The target is a DUF3617 family protein from Cereibacter. Its site consists of strands bearing both acidic and hydrophobic side chains, together with adjoining loops. The binder is a nanobody, numbered sequentially rather than by an antibody scheme. All structures and effects on binding described here are computed, not measured in a laboratory.

Target sequence: MLRPTLVLLCLVMPALADESPWLGDWAADPDWCAQAGRTGEVPEAPLRITDSEFLGYENRCRITETDPLQILPGAELVLECVAEGESFADARLLVIDAADSMLMLVPGAEPLRLSRCPDGTAAE

Starting nanobody: QLQLVESGGGLVQAGGSLRLSCTASGSTHAMGWFRQGPGKEREFVAVILRKDGWAYYVDSVKGRFTISRDNAKNTLYLQMNSLKSEDTAVYYCAADRRKDDPPVYWGKGTRVTVSS

Structure prediction before any mutation:
Amino acid sequence: MLRPTLVLLCLVMPALADESPWLGDWAADPDWCAQAGRTGEVPEAPLRITDSEFLGYENRCRITETDPLQILPGAELVLECVAEGESFADARLLVIDAADSMLMLVPGAEPLRLSRCPDGTAAE
Amino acid sequence: QLQLVESGGGLVQAGGSLRLSCTASGSTHAMGWFRQGPGKEREFVAVILRKDGWAYYVDSVKGRFTISRDNAKNTLYLQMNSLKSEDTAVYYCAADRRKDDPPVYWGKGTRVTVSS
Repeated sequence: MLRPTLVLLCLVMPALADESPWLGDWAADPDWCAQAGRTGEVPEAPLRITDSEFLGYENRCRITETDPLQILPGAELVLECVAEGESFADARLLVIDAADSMLMLVPGAEPLRLSRCPDGTAAE
Repeated sequence: QLQLVESGGGLVQAGGSLRLSCTASGSTHAMGWFRQGPGKEREFVAVILRKDGWAYYVDSVKGRFTISRDNAKNTLYLQMNSLKSEDTAVYYCAADRRKDDPPVYWGKGTRVTVSS
């Protein structure tokens, strides 16, 4: 009697790696994470990075190109920003060198170390 | 297949200096240095990009180490000054070439030993 039912399962496991660890809210001072609802409005609020925008104090930038690094978590971002009614091109280099820490380079400025804001902080 | 060959490791007394080199067999996008100390995980040290020459460092080496590259020679350097015993490690050159397989190329490493 024993009849094997031929169930050919080709299981292809999806990749579950974090492909964009730079996304989220980032603050130069961890205490600023409580101000995430005011990002872009006050200087003591976190920066916000989404798949299409880089939002900082006094500028709003569209991300026109994302170039992920392979040798460590991070990316180069090409930006088109608006400040004081003027649009301009800009760039960011993001390097994540610890679980909740990122170094950000802006052309012509000193590097800035940022702490990741917890996801629940913005809801406050 | 990209090949990376490190050189310049050795034994040096604390406070001393060493310069590491890494020659790549072709062009790269990013190049960097990682290190693995005794009983530790491999950790990031420094990286430099080809396009803009932007460089950055782990905090523990900032101000003491300088990364640089010569794109015409496909060569990466790490100048290490004011060496400490905590800098003792095997130093690995790493590089990427966007969307390649493997995504990251590694050298075999060069040993740096800082004696007190």

Each variant is made from, and compared with, the best design so far, called the incumbent. Residues belong to the nanobody unless identified as the target's.

## Variant 1: Ala30Met

Ala30 rests against target Ile71. With methionine in its place, predicted affinity falls, and the starting design remains the incumbent. The complex cannot be modelled with confidence, possibly because the longer side chain lacks room.

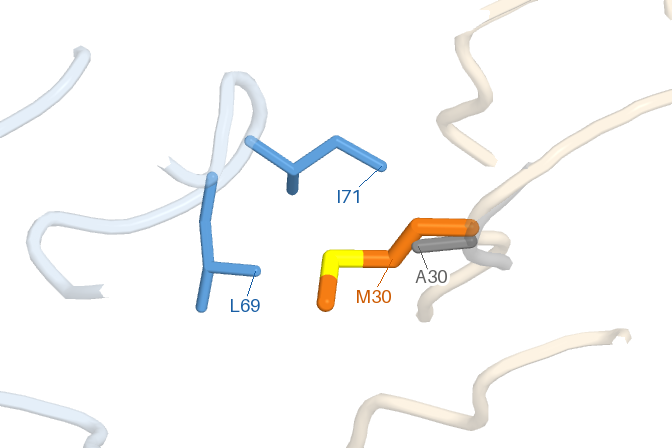
Ala30Met near target Leu69 and Ile71, with the old side chain gray, the new one orange and target residues blue. Only one of the repeated predictions is pictured each time, with dashes for its possible hydrogen bonds; the text goes by what most predictions agree on, which may be fewer bonds.

## Variant 2: Gly32Gln

Gly32, which only grazes target Ile71, becomes glutamine. The calculation disfavors the mutation and yields no reliable binding geometry. A polar side chain may be hard to accommodate where there was none.

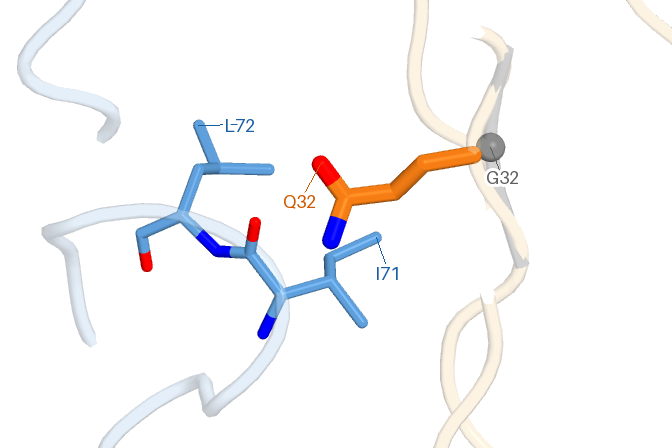
Gly32Gln laid onto the earlier design's pose, with target Ile71 and Leu72.

## Variant 3: Leu49Phe

Leu49 lies against target Glu76 and Leu93. Phenylalanine here is predicted to be harmless but no better, so the incumbent stands. The ring keeps target Leu93 and trades Glu76 for Leu69, suggesting that one hydrophobic group can substitute for another. Added contacts elsewhere, including a salt bridge from Arg98 to target Glu76, bring no net gain.

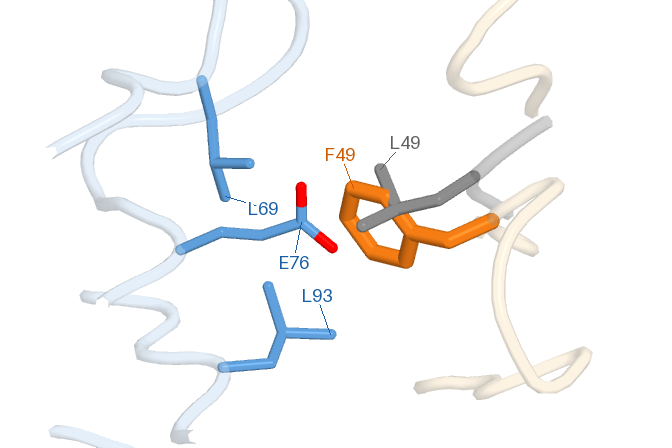
Leu49Phe with target Leu69, Glu76 and Leu93.

## Variant 4: Leu49Glu

The same leucine, next to target Glu76 and Leu93, now becomes glutamate. Predicted affinity decreases, and leucine stays. No dependable pose emerges, but a negative charge is probably ill suited to neighbors that are acidic or hydrophobic.

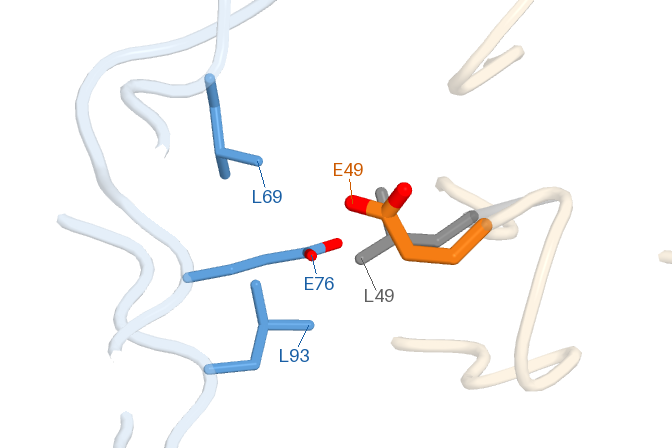
Leu49Glu with target Leu69, Glu76 and Leu93.

## Variant 5: Asp52Ser

Asp52 has no consistent contact with the target. When it becomes serine, predicted affinity rises, and this variant becomes the incumbent. Ser52 forms a hydrogen bond to target Glu76. The likely benefit is that a hydroxyl donor replaces a carboxylate that would repel the glutamate.

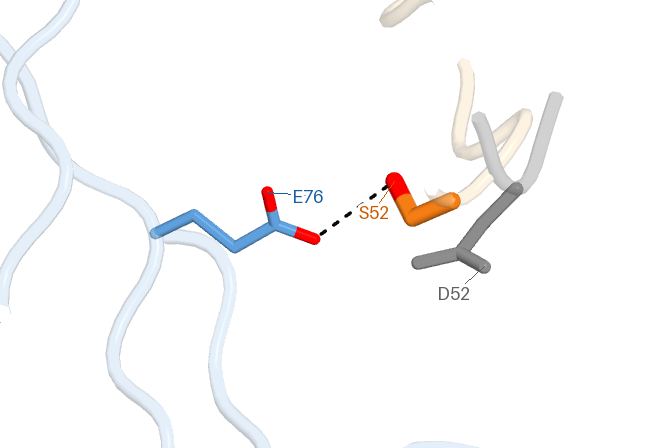
Asp52Ser with target Glu76.

## Variant 6: Asp96Tyr

Asp96 hydrogen-bonds to the backbone of target Gln70 and Ile71. Tyrosine here is strongly disfavored by the calculation and is discarded. The nanobody can no longer be placed with confidence, plausibly because a bulky ring cannot reproduce the carboxylate's hold on this loop.

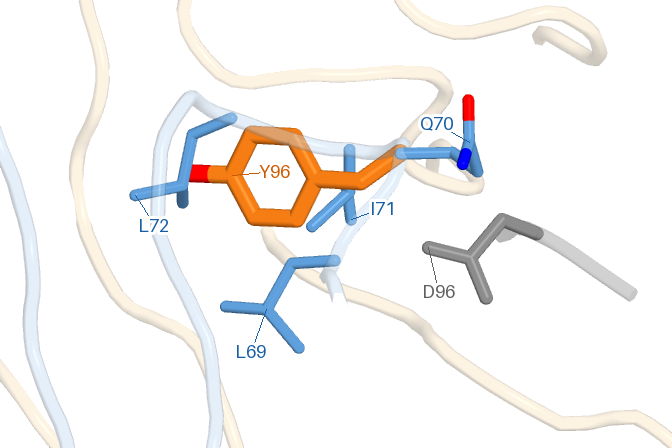
Asp96Tyr laid onto the earlier design's pose, with target Leu69, Gln70, Ile71 and Leu72.

## Variant 7: Ala95Lys, Arg98Gly and Pro103Glu

Ala95 grazes target Ile71, Arg98 forms a salt bridge with target Asp67, and Pro103 leans on target Gln70. With all three mutated, predicted affinity increases, and the set is carried forward. The new residues touch the target only lightly and the Arg98 bridge is gone, while Lys99 now meets target Pro68. The nanobody loop may settle differently, but no single mutation can be credited.

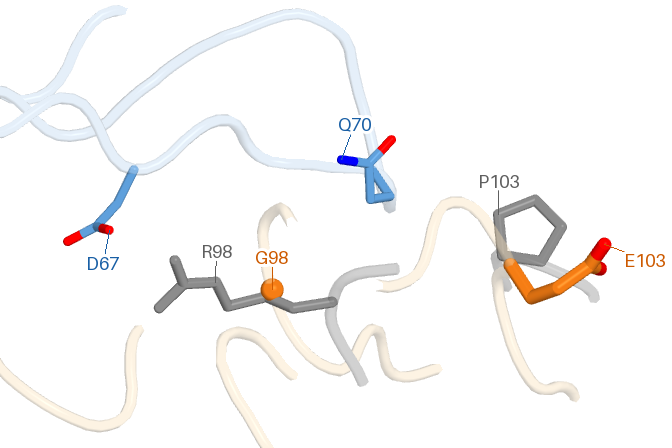
Arg98Gly and Pro103Glu with target Asp67 and Gln70.

## Variant 8: Gly32Phe, Val47Trp and Val104Ile

Gly32 lies near target Ile71, Val47 contacts target Ile71 and Leu72, and Val104 contacts target Gln70. Enlarging all three makes predicted affinity fall sharply, and none is kept. There is no trustworthy model of the complex. Crowding by the aromatic rings is plausible, although the effects cannot be separated.

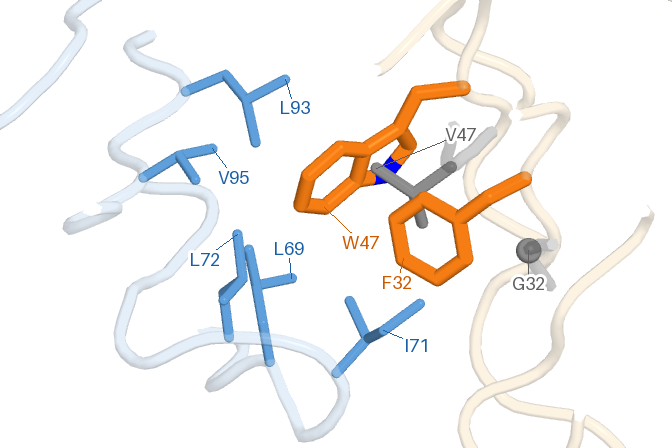
Val47Trp and Gly32Phe with target Leu69, Ile71, Leu72, Leu93 and Val95.

## Variant 9: Met31Trp, Gly32Leu and Val47Asp

Met31 and Gly32 skim target Ile71, while Val47 sits against target Ile71 and Leu72. This combination is predicted to be very harmful and is dropped. Its binding geometry is uncertain. Added bulk, a charge against hydrophobic side chains, or both could be responsible.

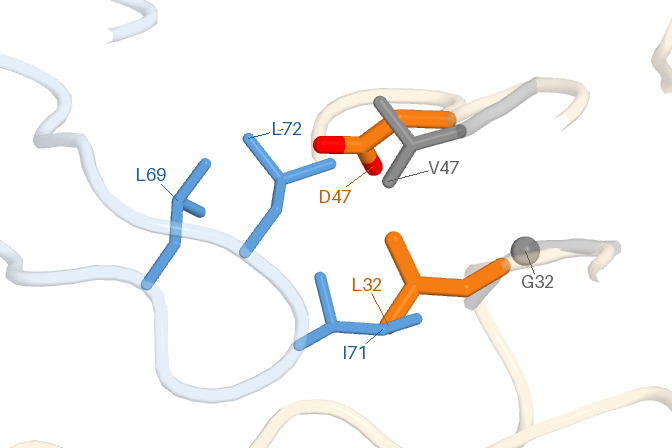
Val47Asp and Gly32Leu laid onto the earlier design's pose, with target Leu69, Ile71 and Leu72.

## Variant 10: Asp101Tyr

Asp101 makes only marginal contact with target Gln70. Predicted affinity decreases with tyrosine, so aspartate stays. Tyr101 is equally peripheral, while Trp54 and Tyr56 gain contacts with target Val106 and Leu105, respectively. The contacts do not explain the decline.

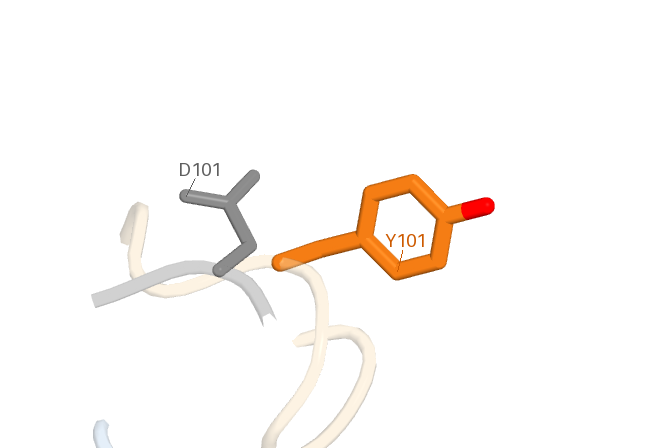
Asp101Tyr, with no target residue close enough to be drawn.

## Variant 11: Leu49Ile, Trp54Pro and Asp96Ser

Leu49 contacts target Glu76 and Leu93, Trp54 covers a patch around target Leu93 and Pro107, and Asp96 bonds to the target loop's backbone. The calculation strongly disfavors the triple mutation, and the incumbent holds. No pose is convincing. Proline may distort the nanobody's backbone and serine lacks the carboxylate, but neither effect is isolated.

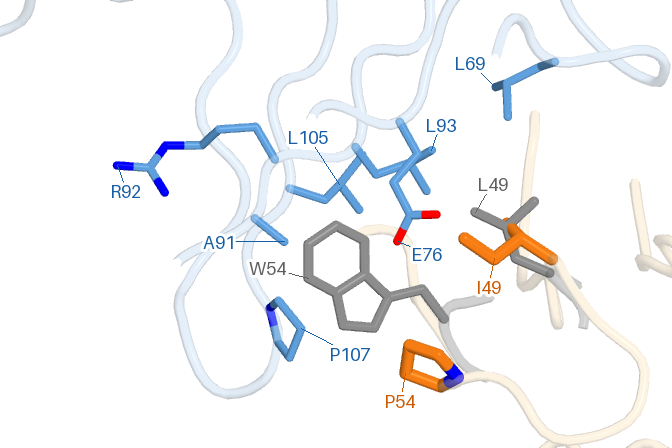
Trp54Pro and Leu49Ile with target residues including Glu76, Leu93 and Pro107.

## Variant 12: Trp54Leu

Trp54 contacts target Ala91, Arg92, Leu93, Leu105 and Pro107. With leucine here, predicted affinity rises greatly, giving a new incumbent. Leu54 retains these partners and adds target Val106. Tyr56 reaches target Leu105, and target Glu76 gains packing from His29 and a backbone hydrogen bond from Ser52. The smaller side chain probably lets the surrounding surfaces fit more closely.

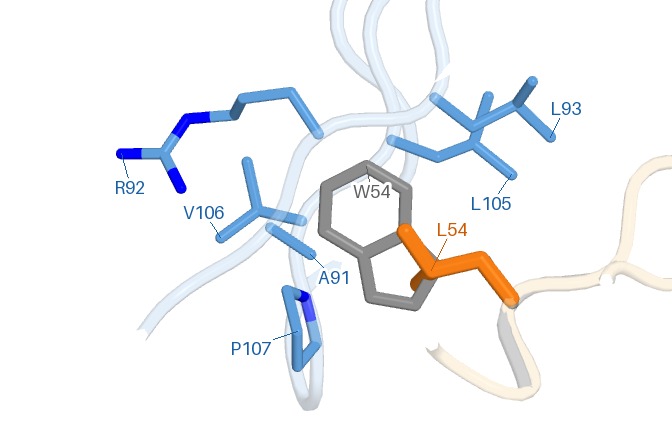
Trp54Leu, with the old binder laid onto the new pose, among target Ala91, Arg92, Leu93, Leu105, Val106 and Pro107.

## Variant 13: Asp96Thr

Asp96, still bonded to the backbone of target Gln70 and Ile71, becomes threonine. Predicted affinity falls steeply, and aspartate is retained. Thr96 touches both residues without those hydrogen bonds, and Leu54 loses target Ala91 and Val106. Packing alone apparently cannot replace the polar anchor.

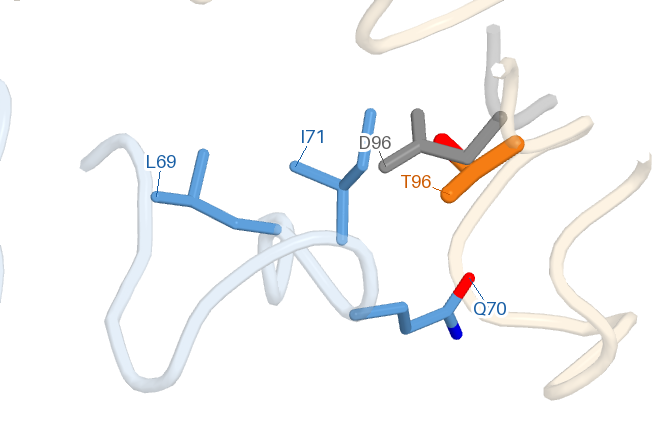
Asp96Thr with target Leu69, Gln70 and Ile71.

## Variant 14: Asp96Glu

The same backbone-binding aspartate is lengthened to glutamate. Predicted affinity is essentially unchanged, and the incumbent remains. Glu96 preserves the hydrogen bonds to target Gln70 and Ile71 and also touches target Leu69. Set beside the threonine result, this suggests that the carboxylate matters more than its exact reach.

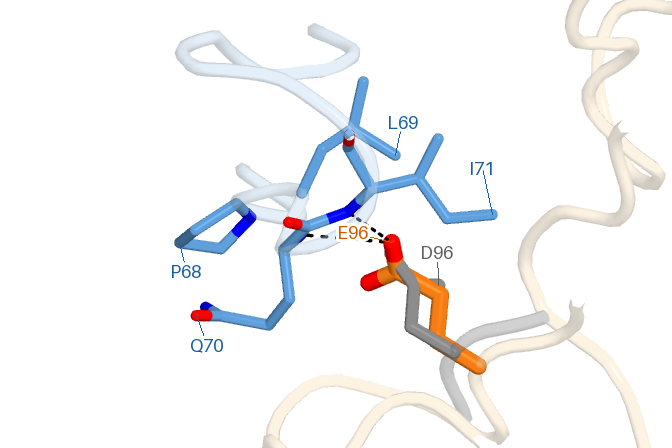
Asp96Glu with target Pro68, Leu69, Gln70 and Ile71.

## Variant 15: His29Tyr, Leu49Ile and Leu54Met

His29 contacts target Asp67 and Glu76, Leu49 contacts target Glu76 and Leu93, and Leu54 occupies the patch around target Leu93 and Pro107. Together the mutations are predicted to be harmful and are not kept. Met54 retains leucine's partners, Tyr29 and Ile49 reach target Leu69, and Tyr29 hydrogen-bonds to target Glu76. However, Ser52 loses its backbone bond to that glutamate, which may contribute.

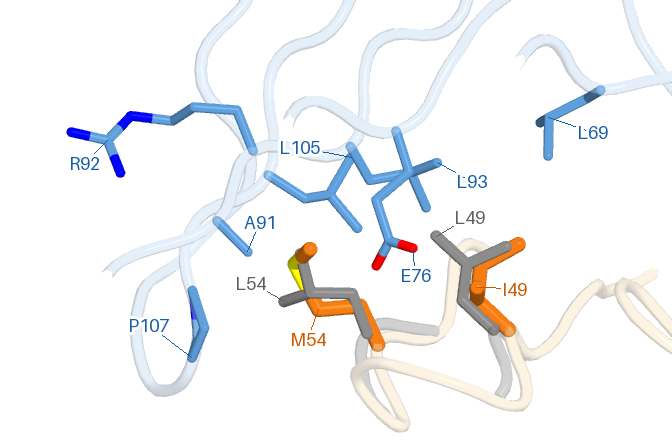
Leu54Met and Leu49Ile with target residues including Leu69, Glu76, Leu93 and Pro107.

## Variant 16: Pro102Glu

Pro102 just brushes target Gln70. Glutamate leaves predicted affinity about level and is not adopted. Glu102 makes fuller contact with that glutamine, which seems to be worth little at the edge of the interface.

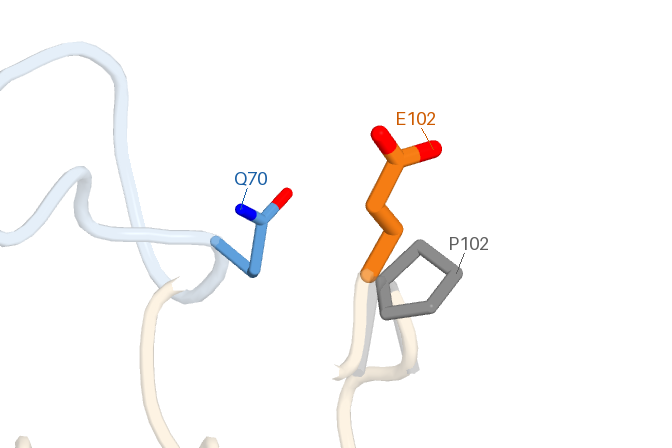
Pro102Glu with target Gln70.

## Variant 17: Met31Leu, Leu49Tyr and Glu103Asn

Met31 and Glu103 lightly touch target Ile71 and Gln70, respectively, while Leu49 meets target Glu76 and Leu93. Predicted affinity decreases sharply, leaving the incumbent in place. Tyr49 exchanges target Leu93 for Leu69, Asn103 has no stable partner, and Ala94 loses target Ile71. Lost hydrophobic packing may matter, but the cause cannot be assigned to one mutation.

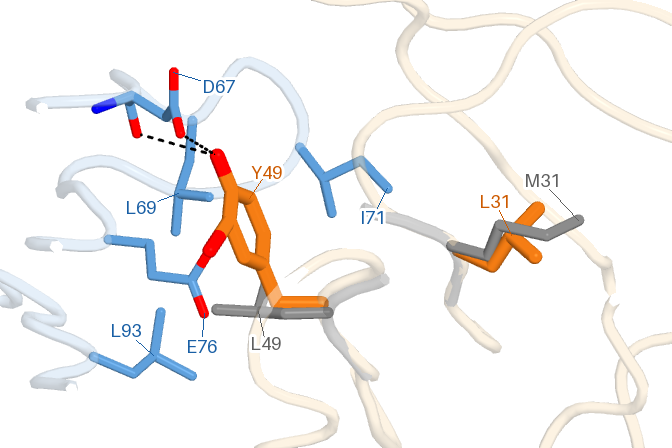
Leu49Tyr and Met31Leu with target Asp67, Leu69, Ile71, Glu76 and Leu93.

## Variant 18: Pro102Ser

Pro102, at the fringe of target Gln70, becomes serine. The mutation is predicted to be harmless, without displacing the incumbent. The contact stays slight, and, as with glutamate, the result suggests a tolerant position.

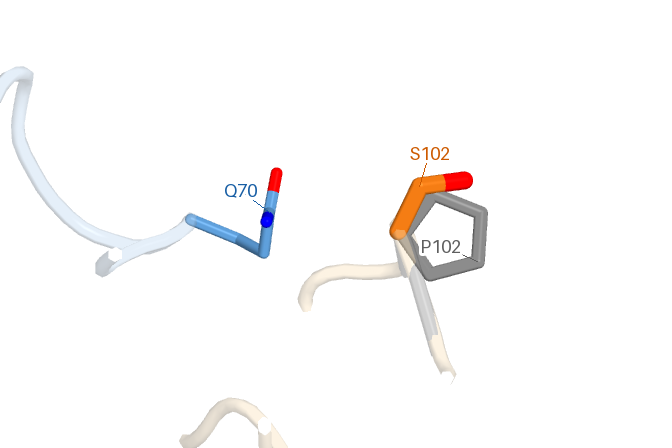
Pro102Ser with target Gln70.

## What the predictions favor

The best design overall is variant 12, which carries Asp52Ser, Trp54Leu, Ala95Lys, Arg98Gly and Pro103Glu. Its predicted affinity is far above that of the start, and its interface is modelled with confidence.

Final nanobody: QLQLVESGGGLVQAGGSLRLSCTASGSTHAMGWFRQGPGKEREFVAVILRKSGLAYYVDSVKGRFTISRDNAKNTLYLQMNSLKSEDTAVYYCAKDRGKDDPEVYWGKGTRVTVSS

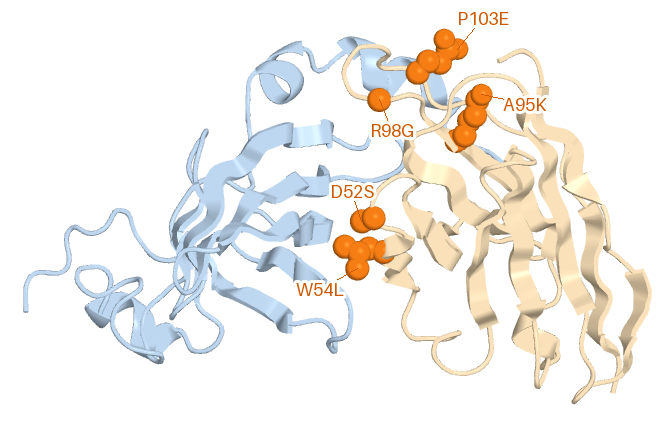
The final complex, with the target pale blue, the nanobody pale orange and side chains that differ from the start as orange spheres.

The predictions favor a carboxylate at position 96, either aspartate or glutamate, to hold the backbone of target Gln70 and Ile71. Phe34, Phe44, Val47 and Ala94 supply a hydrophobic surface for target Ile71 and Leu72. On the patch around target Leu93 and Leu105, leucine is much preferred to tryptophan at position 54, supported by Tyr56 and by leucine or phenylalanine at 49. The target's acidic residues are met by donors and positive charge: Ser52 bonds to target Glu76, and Lys51 forms salt bridges with target Glu65 and Asp67.

The calculations disfavor acidic side chains at 49 and 52, loss of the carboxylate at 96, and tyrosine at 101. Position 102 tolerates both substitutions tried, whereas positions 30 and 32, close to target Ile71, appear best kept small.